User: How can an antibody grip a site where helices mix acidic and basic side chains, while nearby loops offer backbone and nonpolar groups? The target is the human adapter protein SH3BGRL.

Target sequence: VIRVYIASSSGSTAIKKKQQDVLGFLEANKIGFEEKDIAANEENRKWMRENVPENSRPATGYPLPPQIFNESQYRGDYDAFFEARENNAVYAFLGLTAPPGSKEAEVQAKQQA

Starting Fv: VH: EVQLVESGAEVKKPGSSVKVSCKASGGTFSSYAISWVRQAPGQGPEWMGGIIPILGIAKYAPKFQGRVTITADDFAGTVYMELSSLRSEDTAMYYCARDSSGWYAFDIWGKGTTVTVSS VL: QSVLTQPPSVSAAPGQKVTISCSGSSSNIGNNYVSWYQQLPGTAPKLLIYENNKRPSGIPDRFSGSKSGTSATLGITGLQTGDEANYYCGTWDSSLSAYVVFGGGTKLTVL

The predicted pose of the binder on its target:
């Protein structure tokens, strides 16, 4: 299952918009996911901070939501998601199979990657 | 409703530092932007900087960059402001304030704490 | 010297209307939400208006806000002696390192 770590209330408009963009995409494409709120849930906040890989952590502060996992396997942050979407590779980014007949499945078939 | 309480009044000598705390009660604190705003006698408010505790990211007004440090203990519900190299013009009322909207509109203010800088 | 310019004082009789202006630039008022604060003597500022024209719960509708271009206006109708206070506008300024700015304040006297 896709797990998206989010802050339901963050004080940052940029983070709110990024979270909405990720969650809205998943909903629009009927991709099943769980929200893991780090604002109200201390255990989710701890887990996210501990499980984002070291090379994906900022030099100062904490990893910023949204953070995307498939089960416990790290998939990436907003920038990684945005890049995957721009390249029609969101299902691959999430570790999922693109639906038959989707734009992503067509792109993959043409590229024979 | 969330209440903000600053630590007690301080009297300091020029050249020293002061560290003031702001403690929140009555709700979730860590996800909101918490700012420090000061007000010298007879003057308007002046934003010093702020922090979003769950993100660990502080921002500072240009005037205070290099002299102010804002930190948070997001599990204790406390934000700290340390102002270094104090001068007499730093004598003011210091408020902590919460922005619940994300658009820097401060809807919850502490009652303030006085920092007096005199020799 | 304030980035946001307010008149230093305004006055009006009880029951009358007053407006308080706040002038800025495109990097602050022009592109960002404006808030207004009332500060009664000896108290912390109190949020009156947020997001240009919205009132927090408990603020009567005789307080109003508006914004046009790089200027914002606080309107107060039905003036009461208890409205005598300092009023400040505030907004985000994105021209440098992005920070909060306040106006220098307007003292309202109710005569």
């Amino acid at each position: 299952v896709i797990r998206v770590y989010i802050a339901s209330s963050s004080g940052s408009t940029a983070i709110k918009k990024k979270q909405q963009d990720v969650l809205g995409f998943l909903e629009a494409n009927k991709i099943g996911f769980e929200e893991k709120d780090i604002a109200a849930n201390e255990e989710n906040r701890k887990w996210m901070r501990e499980n984002v890989p070291e090379n994906s952590r900022p030099a100062t502060g904490y990893p910023l939501p949204p953070q995307i996992f498939n089960e416990s396997q790290y998939r990436g942050d907003y920038d990684a998601f945005f890049e995957a979407r721009e390249n029609n590779a969101v299902y691959a980014f999430l570790g999922l199979t693109a639906p038959p007949g989707s734009k992503e499945a067509e792109v993959q078939a043409k590229q024979q990657a | 409703e969330v209440q903000l309480v600053e630590s007690g009044a301080e009297v300091k000598k020029p050249g020293s530092s002061v560290k003031v705390s702001c403690k929140a009660s009555g709700g979730t604190f860590s996800s909101y932007a918490i700012s420090w705003v000061r007000q010298a006698p007879g003057q308007g408010p002046e934003w010093m900087g702020g922090i979003i505790p769950i993100l660990g990211i502080a921002k500072y007004a240009p005037k205070f960059q290099g002299r102010v440090t804002i930190t948070a203990d997001d599990f204790a519900g406390t934000v700290y402001m340390e102002l270094s190299s104090l001068r007499s013009e730093d004598t003011a009322m210091y408020y902590c304030a919460r922005d619940s909207s994300g658009w820097y509109a401060f809807d919850i203010w502490g009652k303030g704490t006085t920092v007096t800088v005199s020799s | 010297q304030s980035v946001l310019t307010q008149p230093p004082s305004v006055s009006a009789a009880p029951g009358q209307k007053v407006t308080i202006s706040c002038s800025g630039s495109s990097s602050n008022i022009g592109n960002n939400y404006v808030s207004w604060y009332q500060q009664l003597p000896g108290t912390a500022p109190k949020l009156l208006i947020y997001e240009n024209n919205k009132r927090p719960s408990g603020i009567p509708d005789r307080f109003s806000g508006s914004k046009s271009g790089t200027s914002a206006t606080l309107g107060i109708t039905g003036l009461q002696t208890g409205d005598e206070a300092n009023y400040y506008c505030g907004t985000w300024d994105s021209s440098l390192s992005a920070y909060v700015v306040f106006g220098g304040g307007t003292k309202l006297t109710v005569l």

Model: It has to satisfy closely spaced opposite charges and repay the cost of removing their water. Every structure and effect described here comes from computational prediction, not measurement. HC and LC denote the binder's heavy and light chains, each numbered sequentially.

User: What happens with HC Arg98Lys, Ala105Asp and Ile108Tyr?

Model: Computed binding stays equally poor. Neither the start nor this CDR-H3 variant docks convincingly, so there are no contacts to interpret. The start remains the baseline.

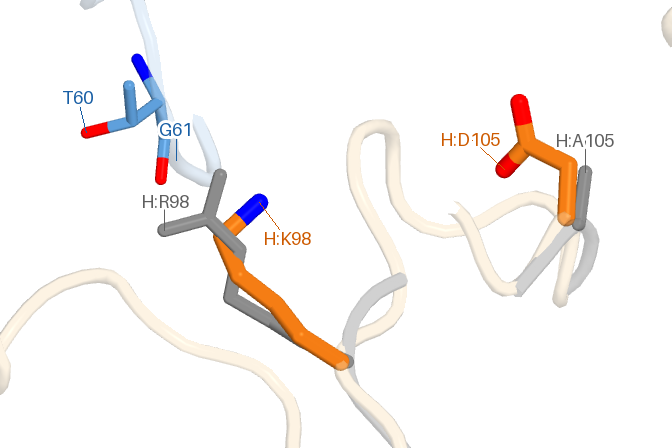
HC Arg98Lys and Ala105Asp near target Thr60 and Gly61, with the old binder overlaid on the new pose, old side chains gray, new ones orange and target residues blue. Dashes in these pictures mark polar contacts in a single prediction; the text follows the consensus of the predictions, so the two can differ.

User: And HC Leu55Ile with Gly102His?

Model: Computed binding is no better. These CDR-H2 and CDR-H3 edits leave the placement uncertain and are dropped.

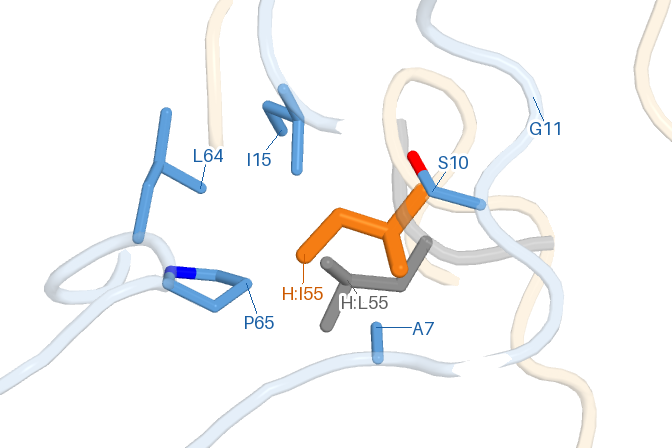
HC Leu55Ile, overlaid on the new pose near target Ala7, Ile15 and Leu64.

User: What about HC Ser31Asn with LC Asn32Asp?

Model: Computed binding goes up, and this becomes the baseline. A credible pose appears, with HC Asn31 in CDR-H1 resting against target Leu64 and hydrogen-bonding backbone to backbone with target Tyr62. LC Asp32 in CDR-L1 forms a salt bridge with target Lys46, despite target Glu50 nearby. Either edit could be responsible.

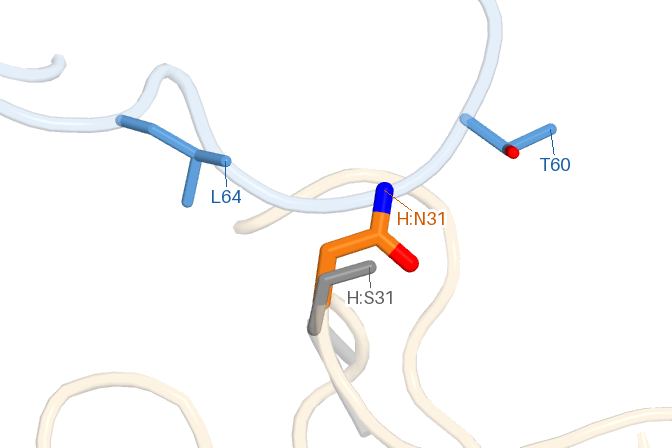
HC Ser31Asn, overlaid on the new pose near target Thr60 and Leu64.

User: How does LC Lys54Arg fare?

Model: Computed binding holds level, so lysine stays. Its salt bridge from CDR-L2 to target Glu54 becomes a glancing contact with arginine, suggesting that this bridge matters little.

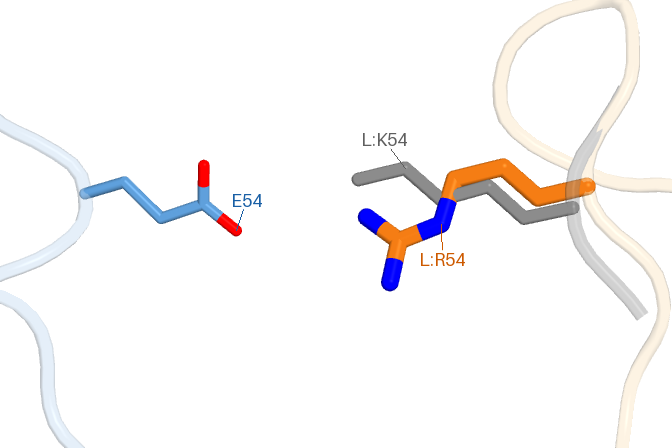
LC Lys54Arg beside target Glu54.

User: And HC Ile52Met with LC Glu51Asp?

Model: Computed binding hardly moves, and neither is kept. Methionine in CDR-H2 lies against target Arg45 and Tyr62 just as isoleucine does. Neither acid at LC 51 engages the target consistently.

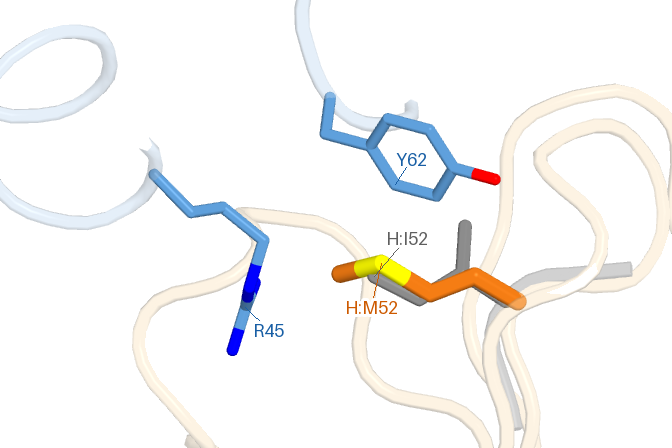
HC Ile52Met beside target Arg45 and Tyr62.

User: What do HC Arg98Lys, Ala105Asp and Ile108Tyr do on this baseline?

Model: Computed binding goes down slightly, so they are dropped. None of these positions holds a target contact before or after. The cost may be indirect, since HC Tyr32 loses target Thr60 and HC Ala33 loses target Tyr62.

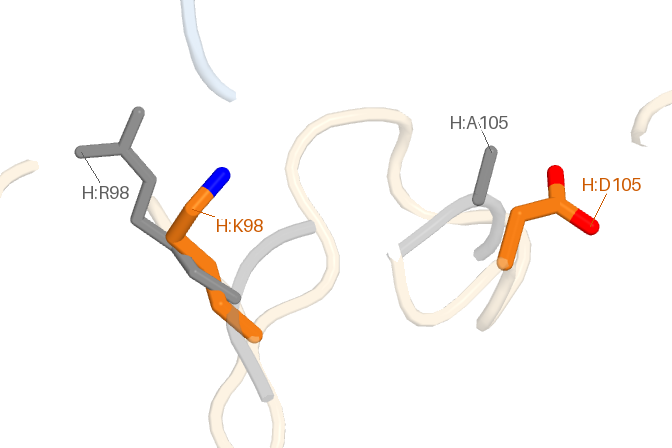
HC Arg98Lys and Ala105Asp, with no target residue close enough to draw.

User: What about LC Ser94Arg?

Model: Computed binding is about the same, and the baseline stands. Unlike serine, arginine reaches from CDR-L3 to pair with target Glu43 and lean on target Lys46. HC Tyr32 meanwhile lets go of target Thr60 and Gly61, perhaps offsetting that gain.

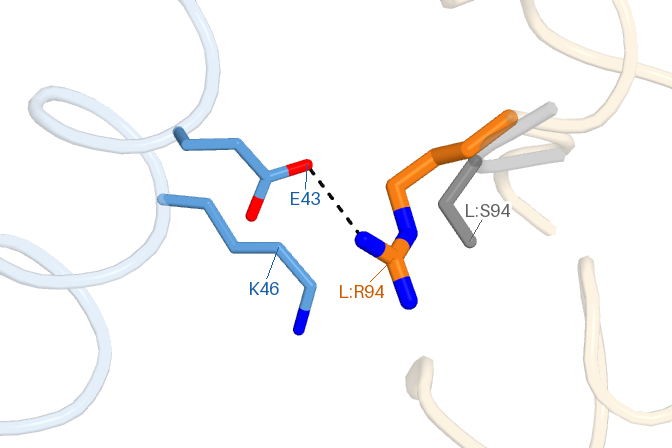
LC Ser94Arg beside target Glu43 and Lys46.

User: And HC Ile57Asp with LC Asn31Arg?

Model: Computed binding probably goes down, and both are discarded. HC Asp57 bridges to target Arg45 but gives up isoleucine's packing against target Ile38, Ala39 and Arg45. LC Arg31 pairs with target Glu43 and retains the backbone hydrogen bond to target Lys46, yet brings positive charge near that lysine. Lost packing or repulsion may outweigh the new bridges.

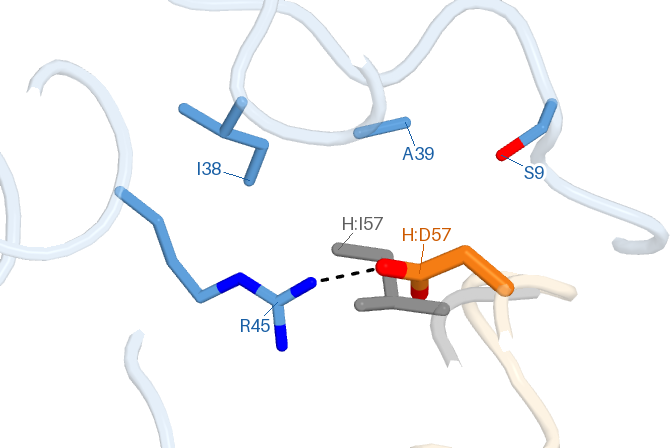
HC Ile57Asp among target Ser9, Ile38, Ala39 and Arg45.

User: How about HC Ile52Met with Ala58Thr?

Model: Computed binding goes up, and both enter the baseline. HC Met52 preserves contact with target Arg45 and Tyr62, while HC 58 has no stable partner either way. Target Tyr62 gains HC Leu55 and loses HC Ala33 and Asp99. These contacts do not clearly explain the improvement.

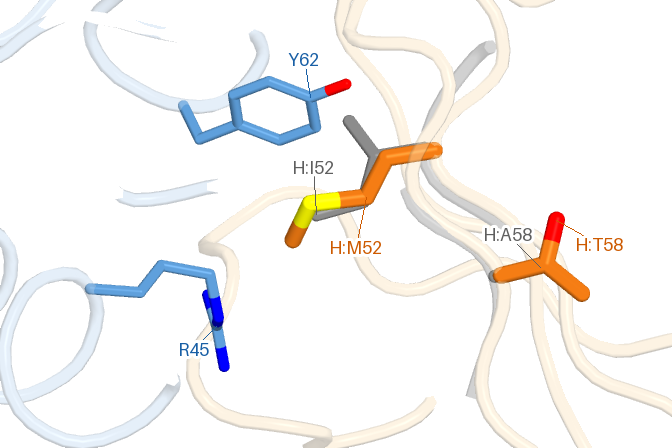
HC Ile52Met and Ala58Thr with target Arg45 and Tyr62.

User: What does HC Asn31Phe do?

Model: It takes computed binding down slightly, so asparagine stays. Asparagine hydrogen-bonds to the backbone of target Thr60 and Tyr62 and fits against target Gly61, Tyr62 and Leu64. Phenylalanine keeps only the Leu64 contact, suggesting that its ring suits this loop less well.

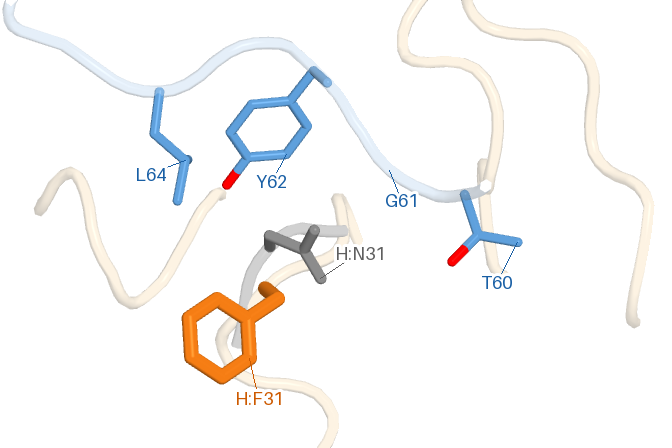
HC Asn31Phe beside target Thr60, Gly61, Tyr62 and Leu64.

User: And HC Thr28Pro with LC Asn31Asp?

Model: Computed binding stays level, leaving the baseline in place. LC Asp31 adds a salt bridge to the existing backbone hydrogen bond with target Lys46, while LC Lys54 loses its bridge to target Glu54. HC 28 makes no lasting contact as either residue.

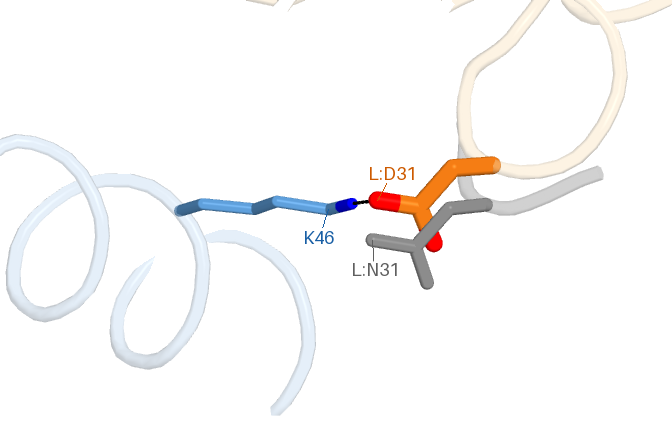
LC Asn31Asp beside target Lys46.

User: How does LC Lys54Arg fare on this baseline?

Model: There is little change in computed binding, and it is not kept. Here both side chains bridge to target Glu54, as their shared charge allows.

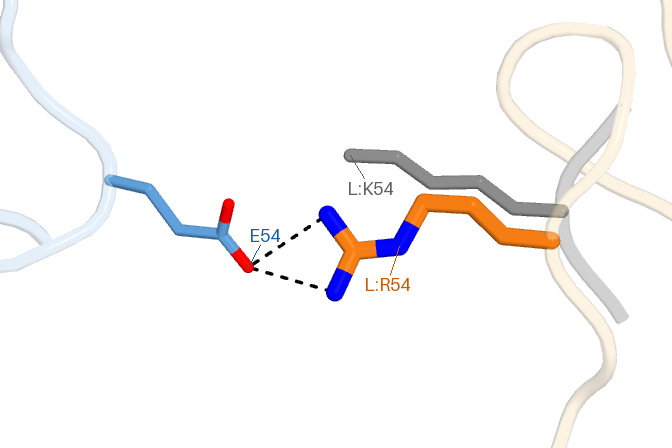
LC Lys54Arg with target Glu54.

User: What about HC Ser35His and Ile108Tyr with LC Glu51Asp?

Model: Computed binding goes up, making this the baseline. Where LC Glu51 only grazes target Arg57, the shorter aspartate forms a salt bridge with target Arg49. Neither HC position contacts the target steadily, but CDR-H2 gains contacts with target Gly11 and Ile38 as HC Asn31 loses its hydrogen bonds. The bridge plausibly helps, though the edits cannot be separated, and the earlier Asp51 variant lacks it.

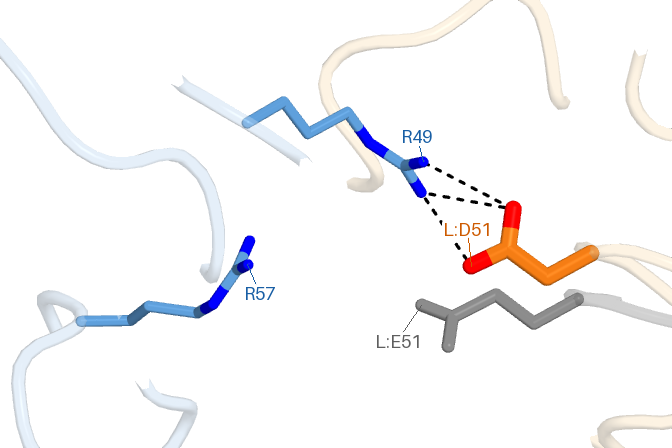
LC Glu51Asp with target Arg49 and Arg57.

User: And HC Arg98Lys with Ala105Glu?

Model: Computed binding is essentially unchanged, so neither is adopted. HC 98 still has no partner, while HC Glu105 gains a salt bridge to target Arg49. That arginine already pairs with LC Asp51, so another acid may add little.

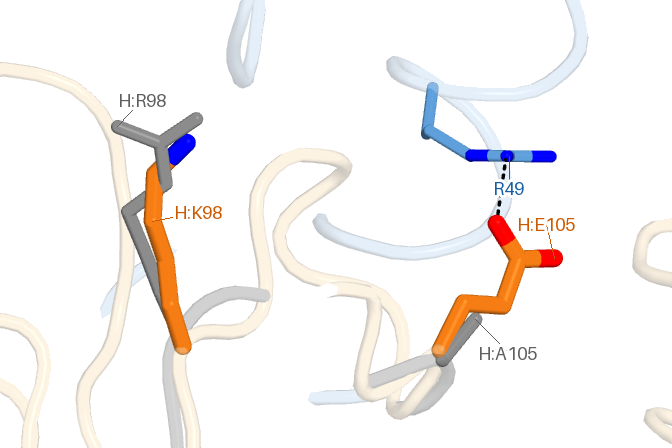
HC Ala105Glu and Arg98Lys with target Arg49.

User: What happens with HC Thr28Pro and LC Ser94Arg?

Model: Computed binding holds steady, as does the baseline. HC 28 remains unengaged. LC Arg94 gains a bridge to target Glu43 but sits near target Lys46, so attraction and repulsion may cancel.

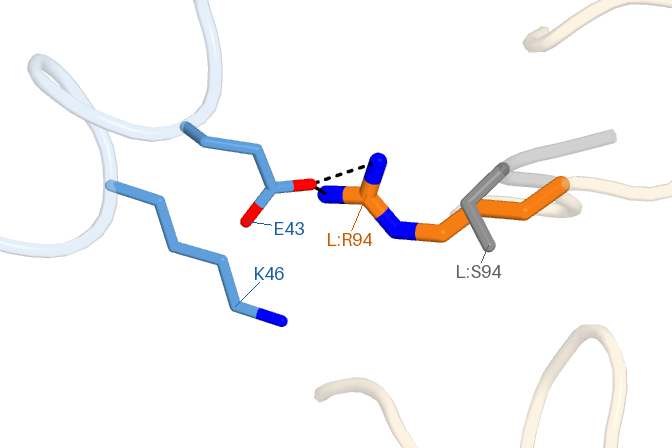
LC Ser94Arg near target Glu43 and Lys46.

User: How about LC Asp51Trp?

Model: Computed binding goes down sharply, so aspartate stays. Tryptophan forfeits the bridge to target Arg49 and merely brushes target Glu54 and Arg57. HC Ser101 and Gly102 also lose their backbone hydrogen bonds to target Arg49 and Arg45. Lost charge, added bulk or both may unsettle this network.

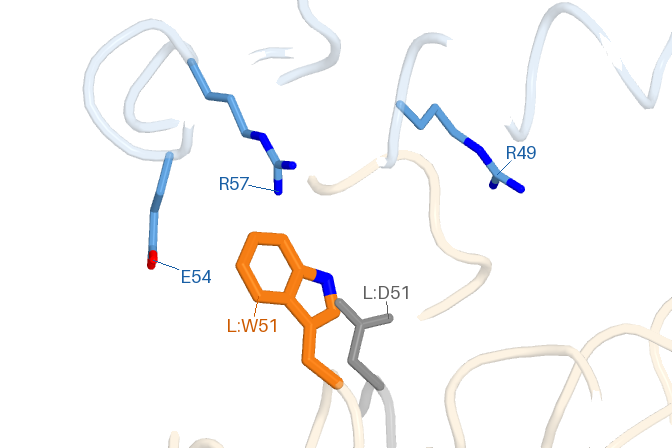
LC Asp51Trp with target Arg49, Glu54 and Arg57.

User: And LC Asn31Asp with Ser94Arg?

Model: Computed binding goes up slightly, and both are kept. LC Asp31 retains the backbone hydrogen bond to target Lys46, without a salt bridge here. LC Arg94 again pairs with target Glu43 near that lysine. The added acid might ease the crowding of positive charge, but the contacts do not establish this.

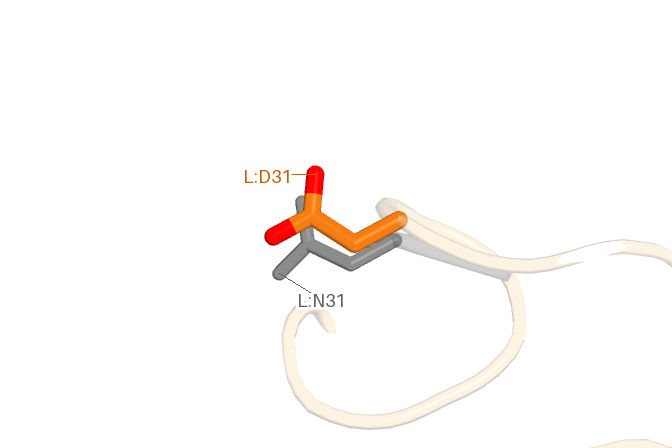
LC Asn31Asp, with no target residue close enough to draw.

User: Which design is best overall?

Model: This latest baseline, whose computed binding is far above the start's, with a moderately confident interface. It carries HC Ser31Asn, Ser35His, Ile52Met, Ala58Thr and Ile108Tyr, plus LC Asn31Asp, Asn32Asp, Glu51Asp and Ser94Arg.

Final Fv: VH: EVQLVESGAEVKKPGSSVKVSCKASGGTFSNYAIHWVRQAPGQGPEWMGGIMPILGITKYAPKFQGRVTITADDFAGTVYMELSSLRSEDTAMYYCARDSSGWYAFDYWGKGTTVTVSS VL: QSVLTQPPSVSAAPGQKVTISCSGSSSNIGDDYVSWYQQLPGTAPKLLIYDNNKRPSGIPDRFSGSKSGTSATLGITGLQTGDEANYYCGTWDRSLSAYVVFGGGTKLTVL

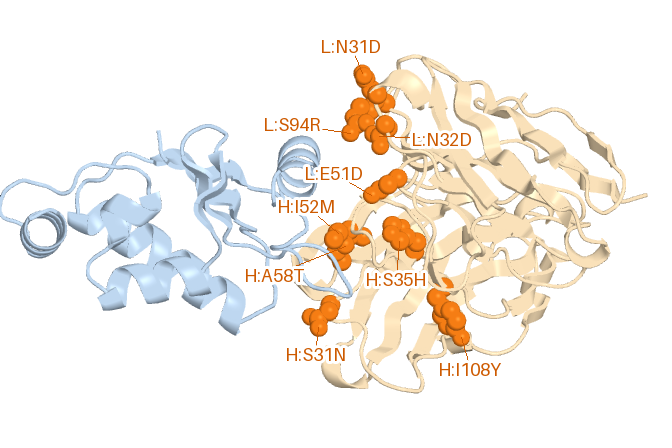
The final complex, with the target pale blue, the binder pale orange and side chains that differ from the start as orange spheres.

User: What does this target want from a binder?

Model: The predictions favor nonpolar side chains at HC 52, 54, 55 and 57, covering target Ile15, Ile38, Ala39, Tyr62 and Leu64, with backbone hydrogen bonds to target Ser9 through Gly11. HC Trp103 lies along target Glu42, Arg45, Lys46 and Arg49, supported by polar contacts from HC Tyr104, HC Lys59 and LC Tyr33, though no variant tests these four binder residues.

They also favor short acids at LC 51 and 32, facing target Arg49 and Lys46, and more weakly LC Arg94 together with Asp31. They argue strongly against tryptophan at LC 51, mildly against phenylalanine at HC 31, and tentatively against combining an acid at HC 57 with arginine at LC 31. Extra salt bridges often leave computed binding unchanged, so each needs weighing against neighboring charges and the packing it displaces.